# Nanobody variants against a Bradyrhizobium PadR domain

The target is the transcription regulator PadR N-terminal domain-containing protein from Bradyrhizobium sp. LTSP849.

Target sequence: MISRLEELMLHIVLRGQGEATATDVQGQLSDAEGRERSFGAVFTTLDRMSAKKLVMWRKGTAQSRPGGRAPRLYEITGAGRAALDEAFRARQFASGFDAAPGLRGAKP

Starting nanobody, numbered sequentially along the chain: QVQLQESGGGLVQAGGSLRLSCVASGRSISDDPMVWFRQAPGKERKFVAAIGFAGTIYAESVKGRFTISRDNAKNTVHLQMNSLKPEDTAVYYCHSVYILTNEHYWGKGTQVTVSS

Here is the predicted structure of the unmutated complex.
Amino acid sequence: MISRLEELMLHIVLRGQGEATATDVQGQLSDAEGRERSFGAVFTTLDRMSAKKLVMWRKGTAQSRPGGRAPRLYEITGAGRAALDEAFRARQFASGFDAAPGLRGAKP
Amino acid sequence: QVQLQESGGGLVQAGGSLRLSCVASGRSISDDPMVWFRQAPGKERKFVAAIGFAGTIYAESVKGRFTISRDNAKNTVHLQMNSLKPEDTAVYYCHSVYILTNEHYWGKGTQVTVSS
């Protein structure tokens, strides 16, 4: 089963619809965790996830900004989607009884 | 913030069909797992069906009779309920979890009553 960090990053890659860069993942992950993650840590984790076949990437178009290098564009794989499903099922079973107090639309 | 609104419930005879809808507003749910739960009077809320990232999952009691689907253009999840039985009588709730924040959202529910 994937870690919570891998789960968040997979979800961000999924929402990027095949266009997520490491910078996109870094920004969204930092927002989700409420703290900044270094680019190097994010890039290293994406490499590990690629080695696990959870994501793949292709070369994007060179950017016009300073540094102008083509970014990697990450896409979730079928194995990545299956890993998200496994994590979701585990989380749903763990939280299905004790969903946070004040659930909207709770008990009639 | 996500608001979920169920509709499509009602009274139906055993063997009949209903189609429930859950419309989301405030955020796209196209990449979120969506779950249907039901709660019969005096009973705990029970899992019915889910549509996840790779596939669908059904409670054994509804397999082959219920089908969950989504319509991303309308930000809606459906539950097609066929061959309904009196034991399917319950309030049906739509549920969403936003993975990035782990926030849980529930609709207000729709009553389904299956008569003999």
């Amino acid at each position: 089963m994937i870690s919570r960090l891998e789960e968040l990053m997979l979800h961000i890659v999924l929402r990027g619809q095949g266009e997520a860069t490491a910078t996109d993942v870094q920004g969204q992950l930092s927002d989700a965790e409420g703290r900044e993650r270094s680019f190097g840590a994010v890039f290293t984790t994406l490499d590990r996830m690629s080695a696990k076949k959870l994501v793949m990437w292709r070369k994007g178009t060179a950017q016009s900004r300073p540094g102008g290098r083509a970014p990697r564009l990450y896409e979730i794989t079928g194995a990545g989607r299956a890993a998200l499903d496994e994590a979701f099922r585990a989380r749903q079973f763990a939280s299905g009884f004790d969903a946070a107090p004040g659930l909207r639309g709770a008990k009639p | 913030q996500v608001q979920l609104q169920e509709s499509g419930g009602g009274l139906v005879q055993a063997g009949g069909s209903l189609r429930l809808s859950c419309v989301a507003s405030g955020r796209s749910i196209s990449d979120d797992p969506m779950v249907w739960f039901r709660q019969a009077p005096g009973k705990e809320r029970k899992f019915v069906a889910a549509i996840g990232f790779a596939g669908t999952i059904y409670a054994e009691s509804v397999k082959g009779r219920f089908t969950i689907s989504r319509d991303n253009a309308k930000n809606t999840v459906h539950l097609q309920m066929n061959s309904l039985k009196p034991e399917d009588t319950a309030v049906y709730y739509c549920h969403s979890v936003y993975i990035l924040t782990n926030e849980h959202y529930w609709g207000k529910g729709t009553q389904v009553t299956v008569s003999s």

Every structure and binding outcome here is a prediction, with no affinity measurements behind it.

## 1. P33L and G52K

For P33L with G52K, predicted binding to the target is lower. In the starting design, P33 of CDR1 rests against target F88, and G52 of CDR2 only grazes target D85. Both swaps add bulk, but the variant cannot be placed reliably on the target, so contacts do not explain the loss. The starting design remains the running best.

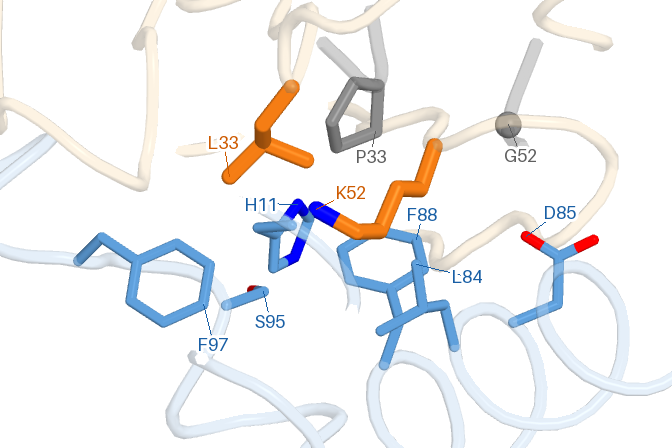
G52K and P33L near target D85 and F88, with old side chains in gray, new ones in orange and target residues in blue. Here and below, any dashes link polar atoms that lie close in one sampled model; the discussion ignores those that don't recur across predictions.

## 2. P33W, G52N and I57E

Introducing P33W, G52N and I57E is predicted to lower binding sharply. Tryptophan is far larger than the proline beside target F88, and asparagine adds a polar group near target D85. In CDR2, glutamate replaces an isoleucine that lies against target R89. Those opposite charges could pair in principle, but no dependable pose emerges, and the swaps are dropped.

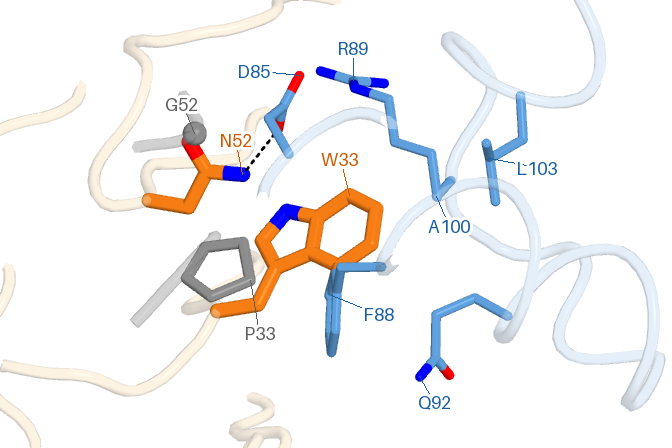
P33W and G52N, with target D85, F88, R89 and Q92.

## 3. H95Y

The binder receives H95Y, at the base of CDR3. The predicted outcome for binding is essentially no change. The histidine hardly reaches target Q92, whereas the tyrosine meets target F97.

As the pose shifts, binder V97 gains target F88 and binder R27 moves away from the like charge of target R15, but framework W106 loses target L103. These gains and losses may cancel. The running best keeps H95.

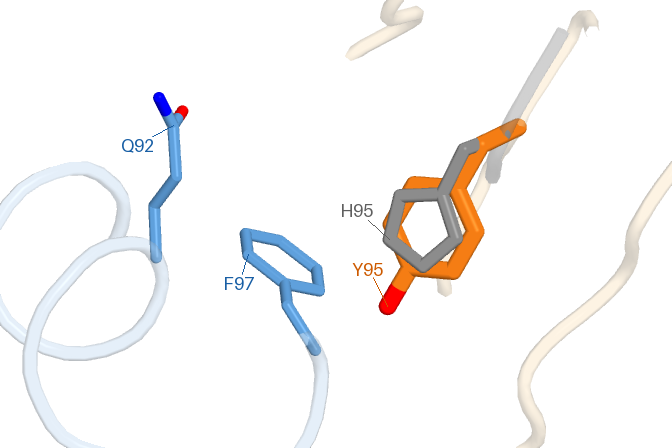
H95Y, with target Q92 and F97.

## 4. R27S and G52K

For R27S with G52K, predicted binding is lower. Serine removes a CDR1 positive charge near target R15, which might ease repulsion, while lysine puts a long chain near target D85. The model finds no trustworthy pose. G52K is shared with variant 1, making it a suspect, though neither variant isolates it. Neither swap is kept.

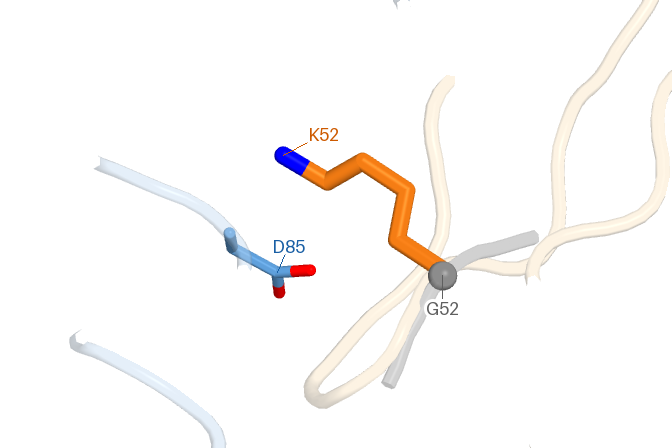
G52K, with target D85.

## 5. F53K, A54Y and I99D

Introducing F53K, A54Y and I99D is expected to lower binding greatly. In the running best, F53 of CDR2 nestles among target H11, L14, R81, L84 and D85, and its backbone hydrogen-bonds to R81 and D85. Binder A54 touches target R81 and bonds to D85 through its backbone. In CDR3, I99 lies against target E7 and H11, with a backbone bond to R4.

The new pose is too uncertain to read. Charging two hydrophobic contact residues plausibly costs packing, and tyrosine may crowd position 54. The running best is unchanged.

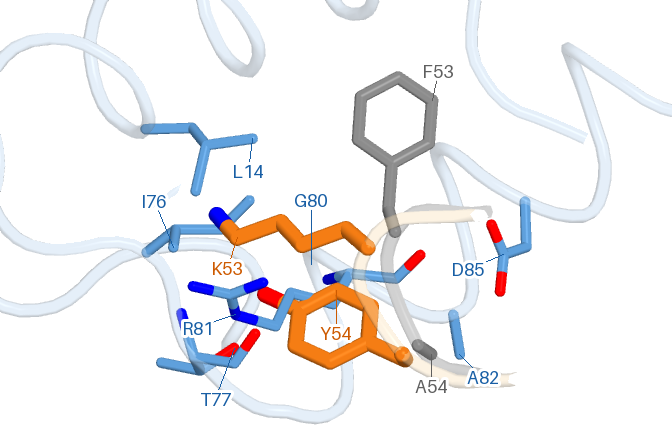
F53K and A54Y laid onto the earlier design's pose, with target L14, R81, A82 and D85.

## 6. G52N

A single change is made to the binder: G52N. The predicted outcome is a steep decline in binding. The glycine's faint contact with target D85 gives way to a complex with no reliable pose. Glycine allows tight spacing and unusual backbone angles, and asparagine may disturb either in this version of CDR2. This swap alone could account for the loss in variant 2, and it is not kept.

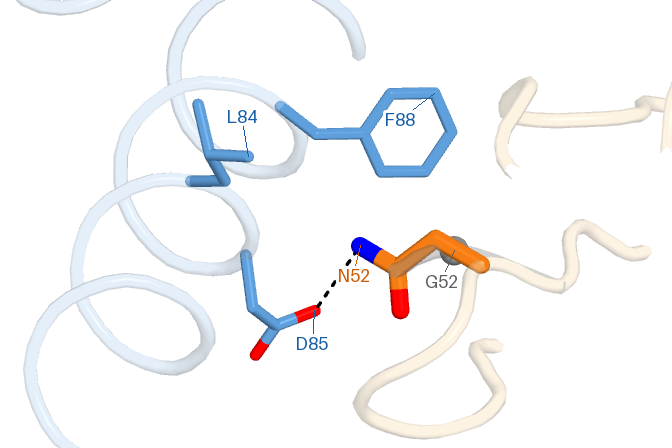
G52N, with target L84, D85 and F88.

## 7. G55T and I57Y

For G55T with I57Y, predicted binding is higher. Position 55 keeps its backbone hydrogen bond to target D85. Tyrosine at 57 retains the isoleucine's contact with target R89, and also leans against D85 and hydrogen-bonds to it. The pose shifts, giving binder D31 a backbone bond to target H11 and separating binder R27 from target R15.

A ring with a hydroxyl suits this pair of charged helix residues, so Y57 is the likelier source of the gain, though it is not tested alone. Both swaps enter the running best.

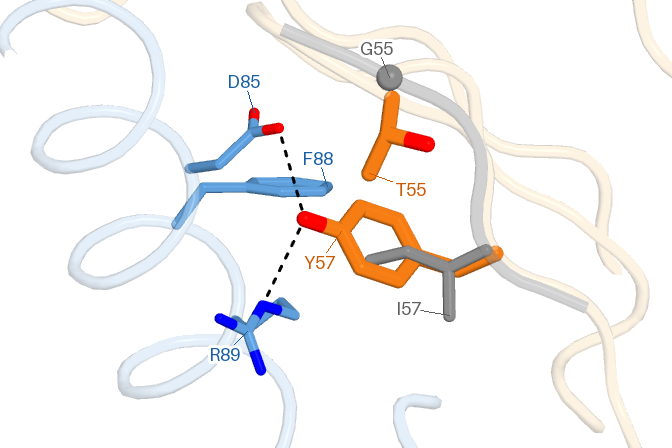
I57Y and G55T, with target D85, F88 and R89.

## 8. G52L

Introducing G52L is predicted to lower binding substantially. Leucine replaces the glycine near target D85 with a branched hydrophobic group, now in a loop carrying T55 and Y57. No convincing pose results, so crowding in this loop is only a possible explanation. The running best keeps G52.

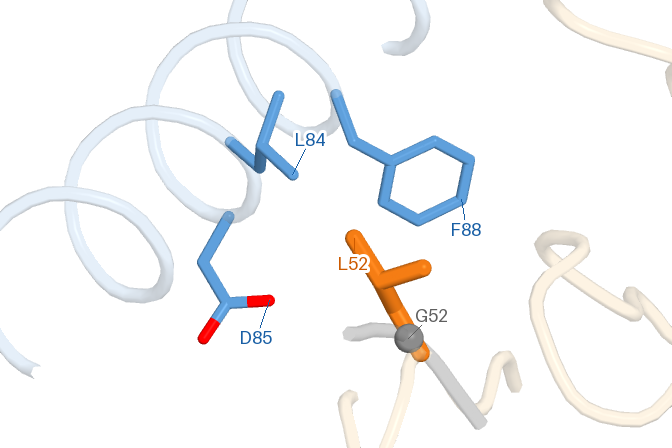
G52L, with target L84, D85 and F88.

## 9. F53Y, I99K and N102M

The binder takes F53Y, I99K and N102M. The predicted outcome for binding is a decline. Y53 keeps the phenylalanine's contacts, adds a hydrogen bond to target H11 and reaches target F88. K99 forms a salt bridge with target E7, but loses the backbone bond to target R4 and approaches the positive target R91. Position 102 in CDR3 stays marginal, brushing target R91 instead of R4.

In the shifted pose, binder D32 pairs with target R15, binder R27 returns near that same arginine, and binder D31 loses its bond to target H11. The new polar contacts apparently do not cover the costs, and the variant is set aside.

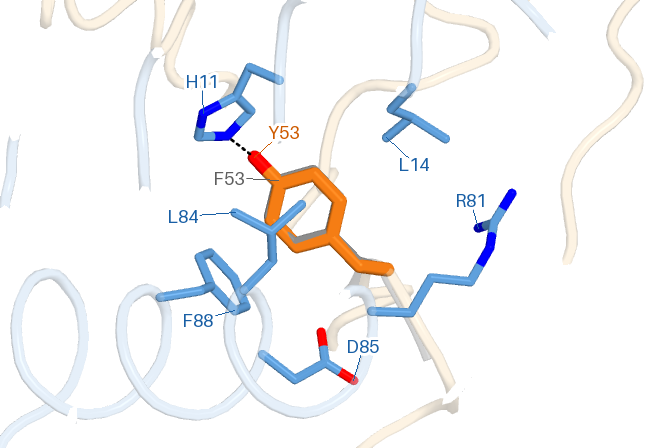
F53Y, with target H11, L14, L84, D85 and F88.

## 10. F53I and L100P

For F53I with L100P, predicted binding is about steady. I53 lies against target L14, R81 and L84 and keeps the backbone bond to D85, but gives up the H11 contact and the backbone bond to R81. In CDR3, L100 spans target L8, H11, I12 and R15, while proline reaches only H11. Binder Y57 also loses its hold on target D85.

The contacts do not explain why these losses cost so little, although both swaps keep nonpolar side chains. The running best stays as it is.

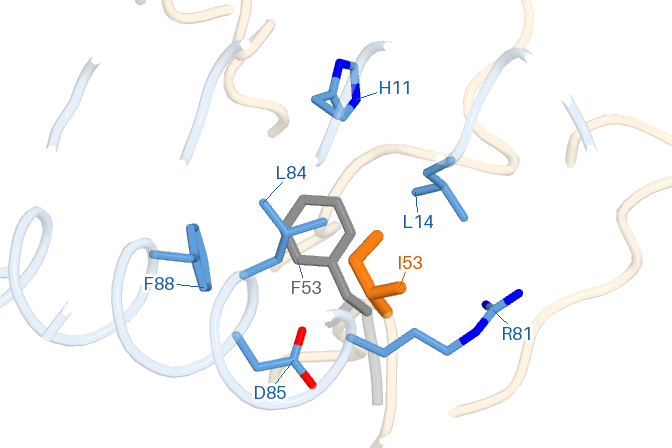
F53I, with target H11, L14, R81, L84 and D85.

## 11. L100R

Introducing L100R is predicted to raise binding. Arginine keeps the leucine's contacts with target L8, H11 and I12, though not R15. It adds hydrogen bonds to target H11 and Q28 and a backbone bond to R4. Its long stem probably stands in for leucine while its tip reaches polar partners.

Elsewhere, binder S28 gains a backbone bond to target R15, binder D32 forms a salt bridge with it, and binder F53 meets target F88. Binder D31 loses target H11 and R15. This variant becomes the running best.

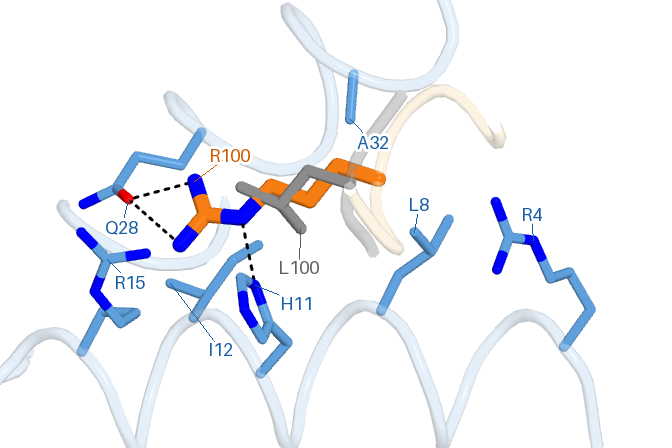
L100R, with target R4, L8, H11, I12 and Q28.

## 12. D32K and R100I

Two changes are made to the binder: D32K and R100I. The predicted outcome is a large decline in binding. D32 in CDR1 hydrogen-bonds to target H11 and pairs with target R15, whereas lysine finds no lasting partner. I100 touches target H11 and R15 but loses the arginine's hydrogen bonds and its contacts with L8 and I12.

The pose moves, and binder D31 takes over the salt bridge. Binder S28 loses its bond to target R15, while binder F53 loses target F88 and its backbone bond to R81. Charge reversal near R15 and the shorter reach at 100 may both contribute. Neither swap is kept.

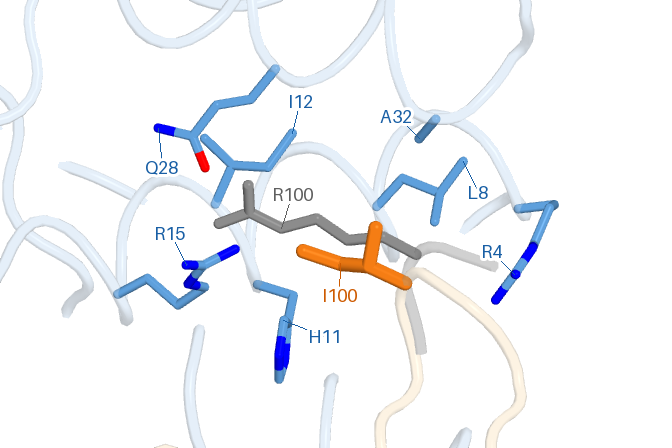
R100I, with target L8, H11, I12, R15 and Q28.

## 13. G52P, I99T and T101I

For G52P, I99T and T101I together, predicted binding is lower. Proline makes fuller contact with target D85 and F88 than glycine does. T99 retains target H11 but loses E7 and the backbone bond to R4. In CDR3, position 101 goes from skimming target R4 to having no stable contact.

The pose shifts, and although binder R100 gains target R15, binder S28 and D32 lose their polar links to the target. The losses in CDR1 and CDR3 may outweigh the added packing at 52. The running best holds.

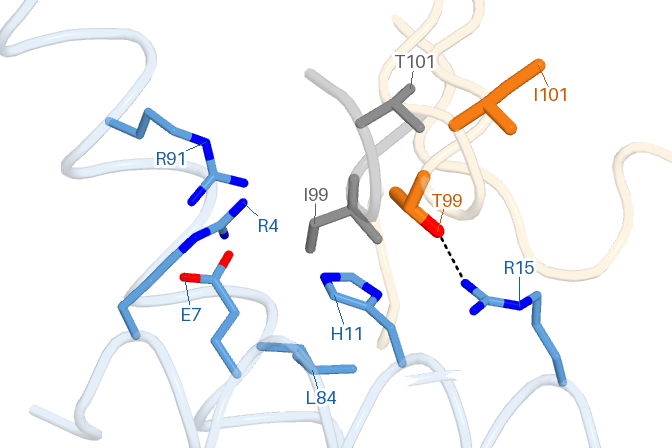
I99T and T101I, with target R4, E7 and H11.

## 14. G52L, T55G and R100L

Introducing G52L, T55G and R100L is predicted to raise binding. L52 fits against target D85, F88 and R89. G55 makes a backbone bond to D85, which the threonine only grazes in the running best. L100 keeps target H11 and I12 but gives up L8 and the arginine's hydrogen bonds. Binder V97 and I99 close onto target F88, and binder F53 trades F88 for R81. Binder S28 and D32 lose hydrogen bonds to target R15 and H11, respectively.

This sequence differs from variant 8 only in having glycine rather than threonine at 55, so that residue determines whether this L52 design is favored. Glycine may give the loop the room or flexibility to seat the leucine. All three swaps pass into the running best.

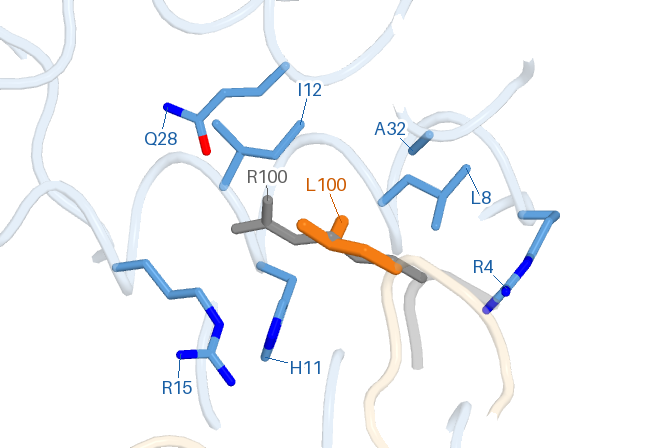
R100L, with target L8, H11, I12 and Q28.

## 15. Y57F, I99V and L100K

The binder receives Y57F, I99V and L100K. The predicted outcome is a severe decline in binding. F57 still lies against target D85 and R89, but lacks the hydroxyl to bond with D85. The shorter V99 keeps target R4 and H11 and loses F88. K100 leaves target H11 and I12 for target A32.

Each swap removes an interaction, so the loss cannot be assigned to one. Positive charge at 100 is unlikely to explain it alone, since arginine is favorable there in variant 11. The swaps are discarded.

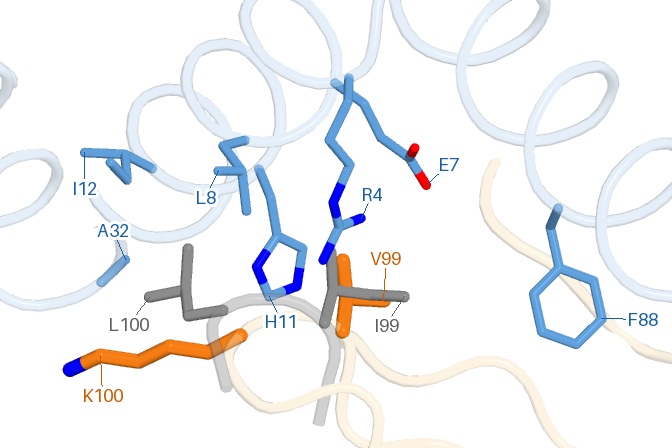
I99V and L100K, with target H11, I12, A32 and F88.

## 16. R27K and D32T

For R27K with D32T, predicted binding is roughly unchanged. In the running best, binder R27 sits near the like-charged target R15, while binder D32 forms a salt bridge with it. After a shift in pose, neither new residue holds a steady contact. Removing a repulsion and an attraction together may balance out, or both may matter little. The running best keeps R27 and D32.

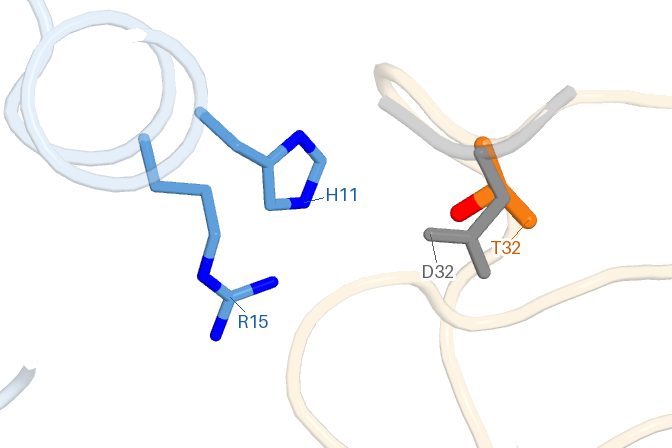
D32T, with target H11 and R15.

## 17. L52R and H104K

Introducing L52R and H104K is expected to lower binding markedly. R52 still touches target D85 and F88 and forms a salt bridge with D85, but brings its charge close to target R89, where leucine simply makes contact. Position 104 in CDR3 stays peripheral, grazing target S95 instead of Q92.

The pose shifts, binder G55 loses its backbone bond to target D85, and binder Y57 loses target R89. Disruption of CDR2 by the arginine is the likelier cause, though it is not isolated. Neither swap is kept.

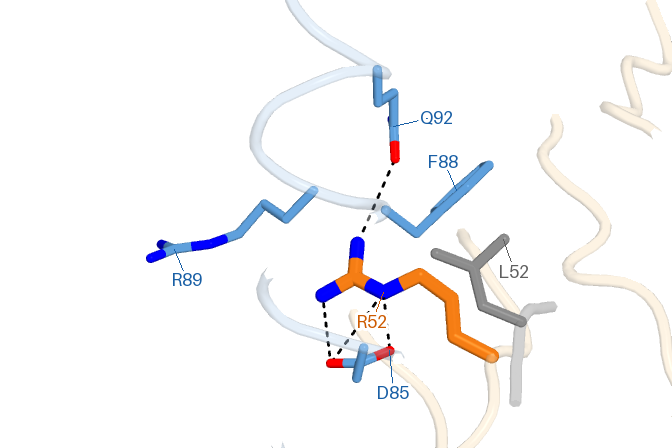
L52R, with target D85, F88 and R89.

## What the predictions favor

The best design overall is variant 14. It differs from the start only by G52L and I57Y, has a confidently modelled interface, and is predicted to bind far better.

Final sequence: QVQLQESGGGLVQAGGSLRLSCVASGRSISDDPMVWFRQAPGKERKFVAAILFAGTYYAESVKGRFTISRDNAKNTVHLQMNSLKPEDTAVYYCHSVYILTNEHYWGKGTQVTVSS

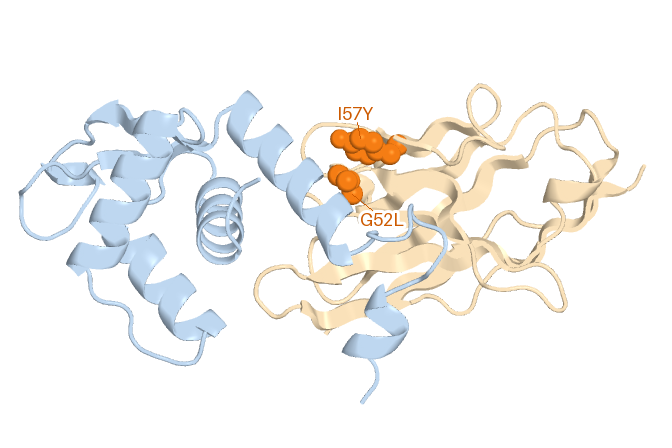
The whole final complex, with the target in pale blue, the binder in pale orange and the side chains that differ from the start as orange spheres.

The predictions favor a CDR2 fitted closely to the target helix bearing R81, L84, D85, F88 and R89. Target D85 takes backbone hydrogen bonds from binder positions 53 to 55 and a further bond from Y57, whose ring also meets target R89. Position 52 does best with leucine, provided 55 is glycine rather than threonine. Position 53 suits a hydrophobic side chain against target L14 and L84, with phenylalanine retained and isoleucine tolerated in one combination.

Target F88 gathers nonpolar side chains from binder positions 33, 35, 52, 97 and 99. On the target helix bearing H11, the predictions favor isoleucine at binder position 99, with its backbone bond to target R4, and leucine or arginine at 100 to cover target H11 and I12. Framework F37, F47 and W106 add contacts with target F93, F97 and L103, respectively. The salt bridge from binder D32 to target R15 appears dispensable, at least alongside R27K.

The predictions argue against asparagine at 52 and against pairing L52 with T55. Variants with a charge at 52, 53 or 99, a lysine at 32, a larger residue at 33 or a smaller one at 99 also fare worse, though always with other swaps present. A new salt bridge is not enough to improve predicted binding in the variants that also lose backbone hydrogen bonds to target D85 or R4.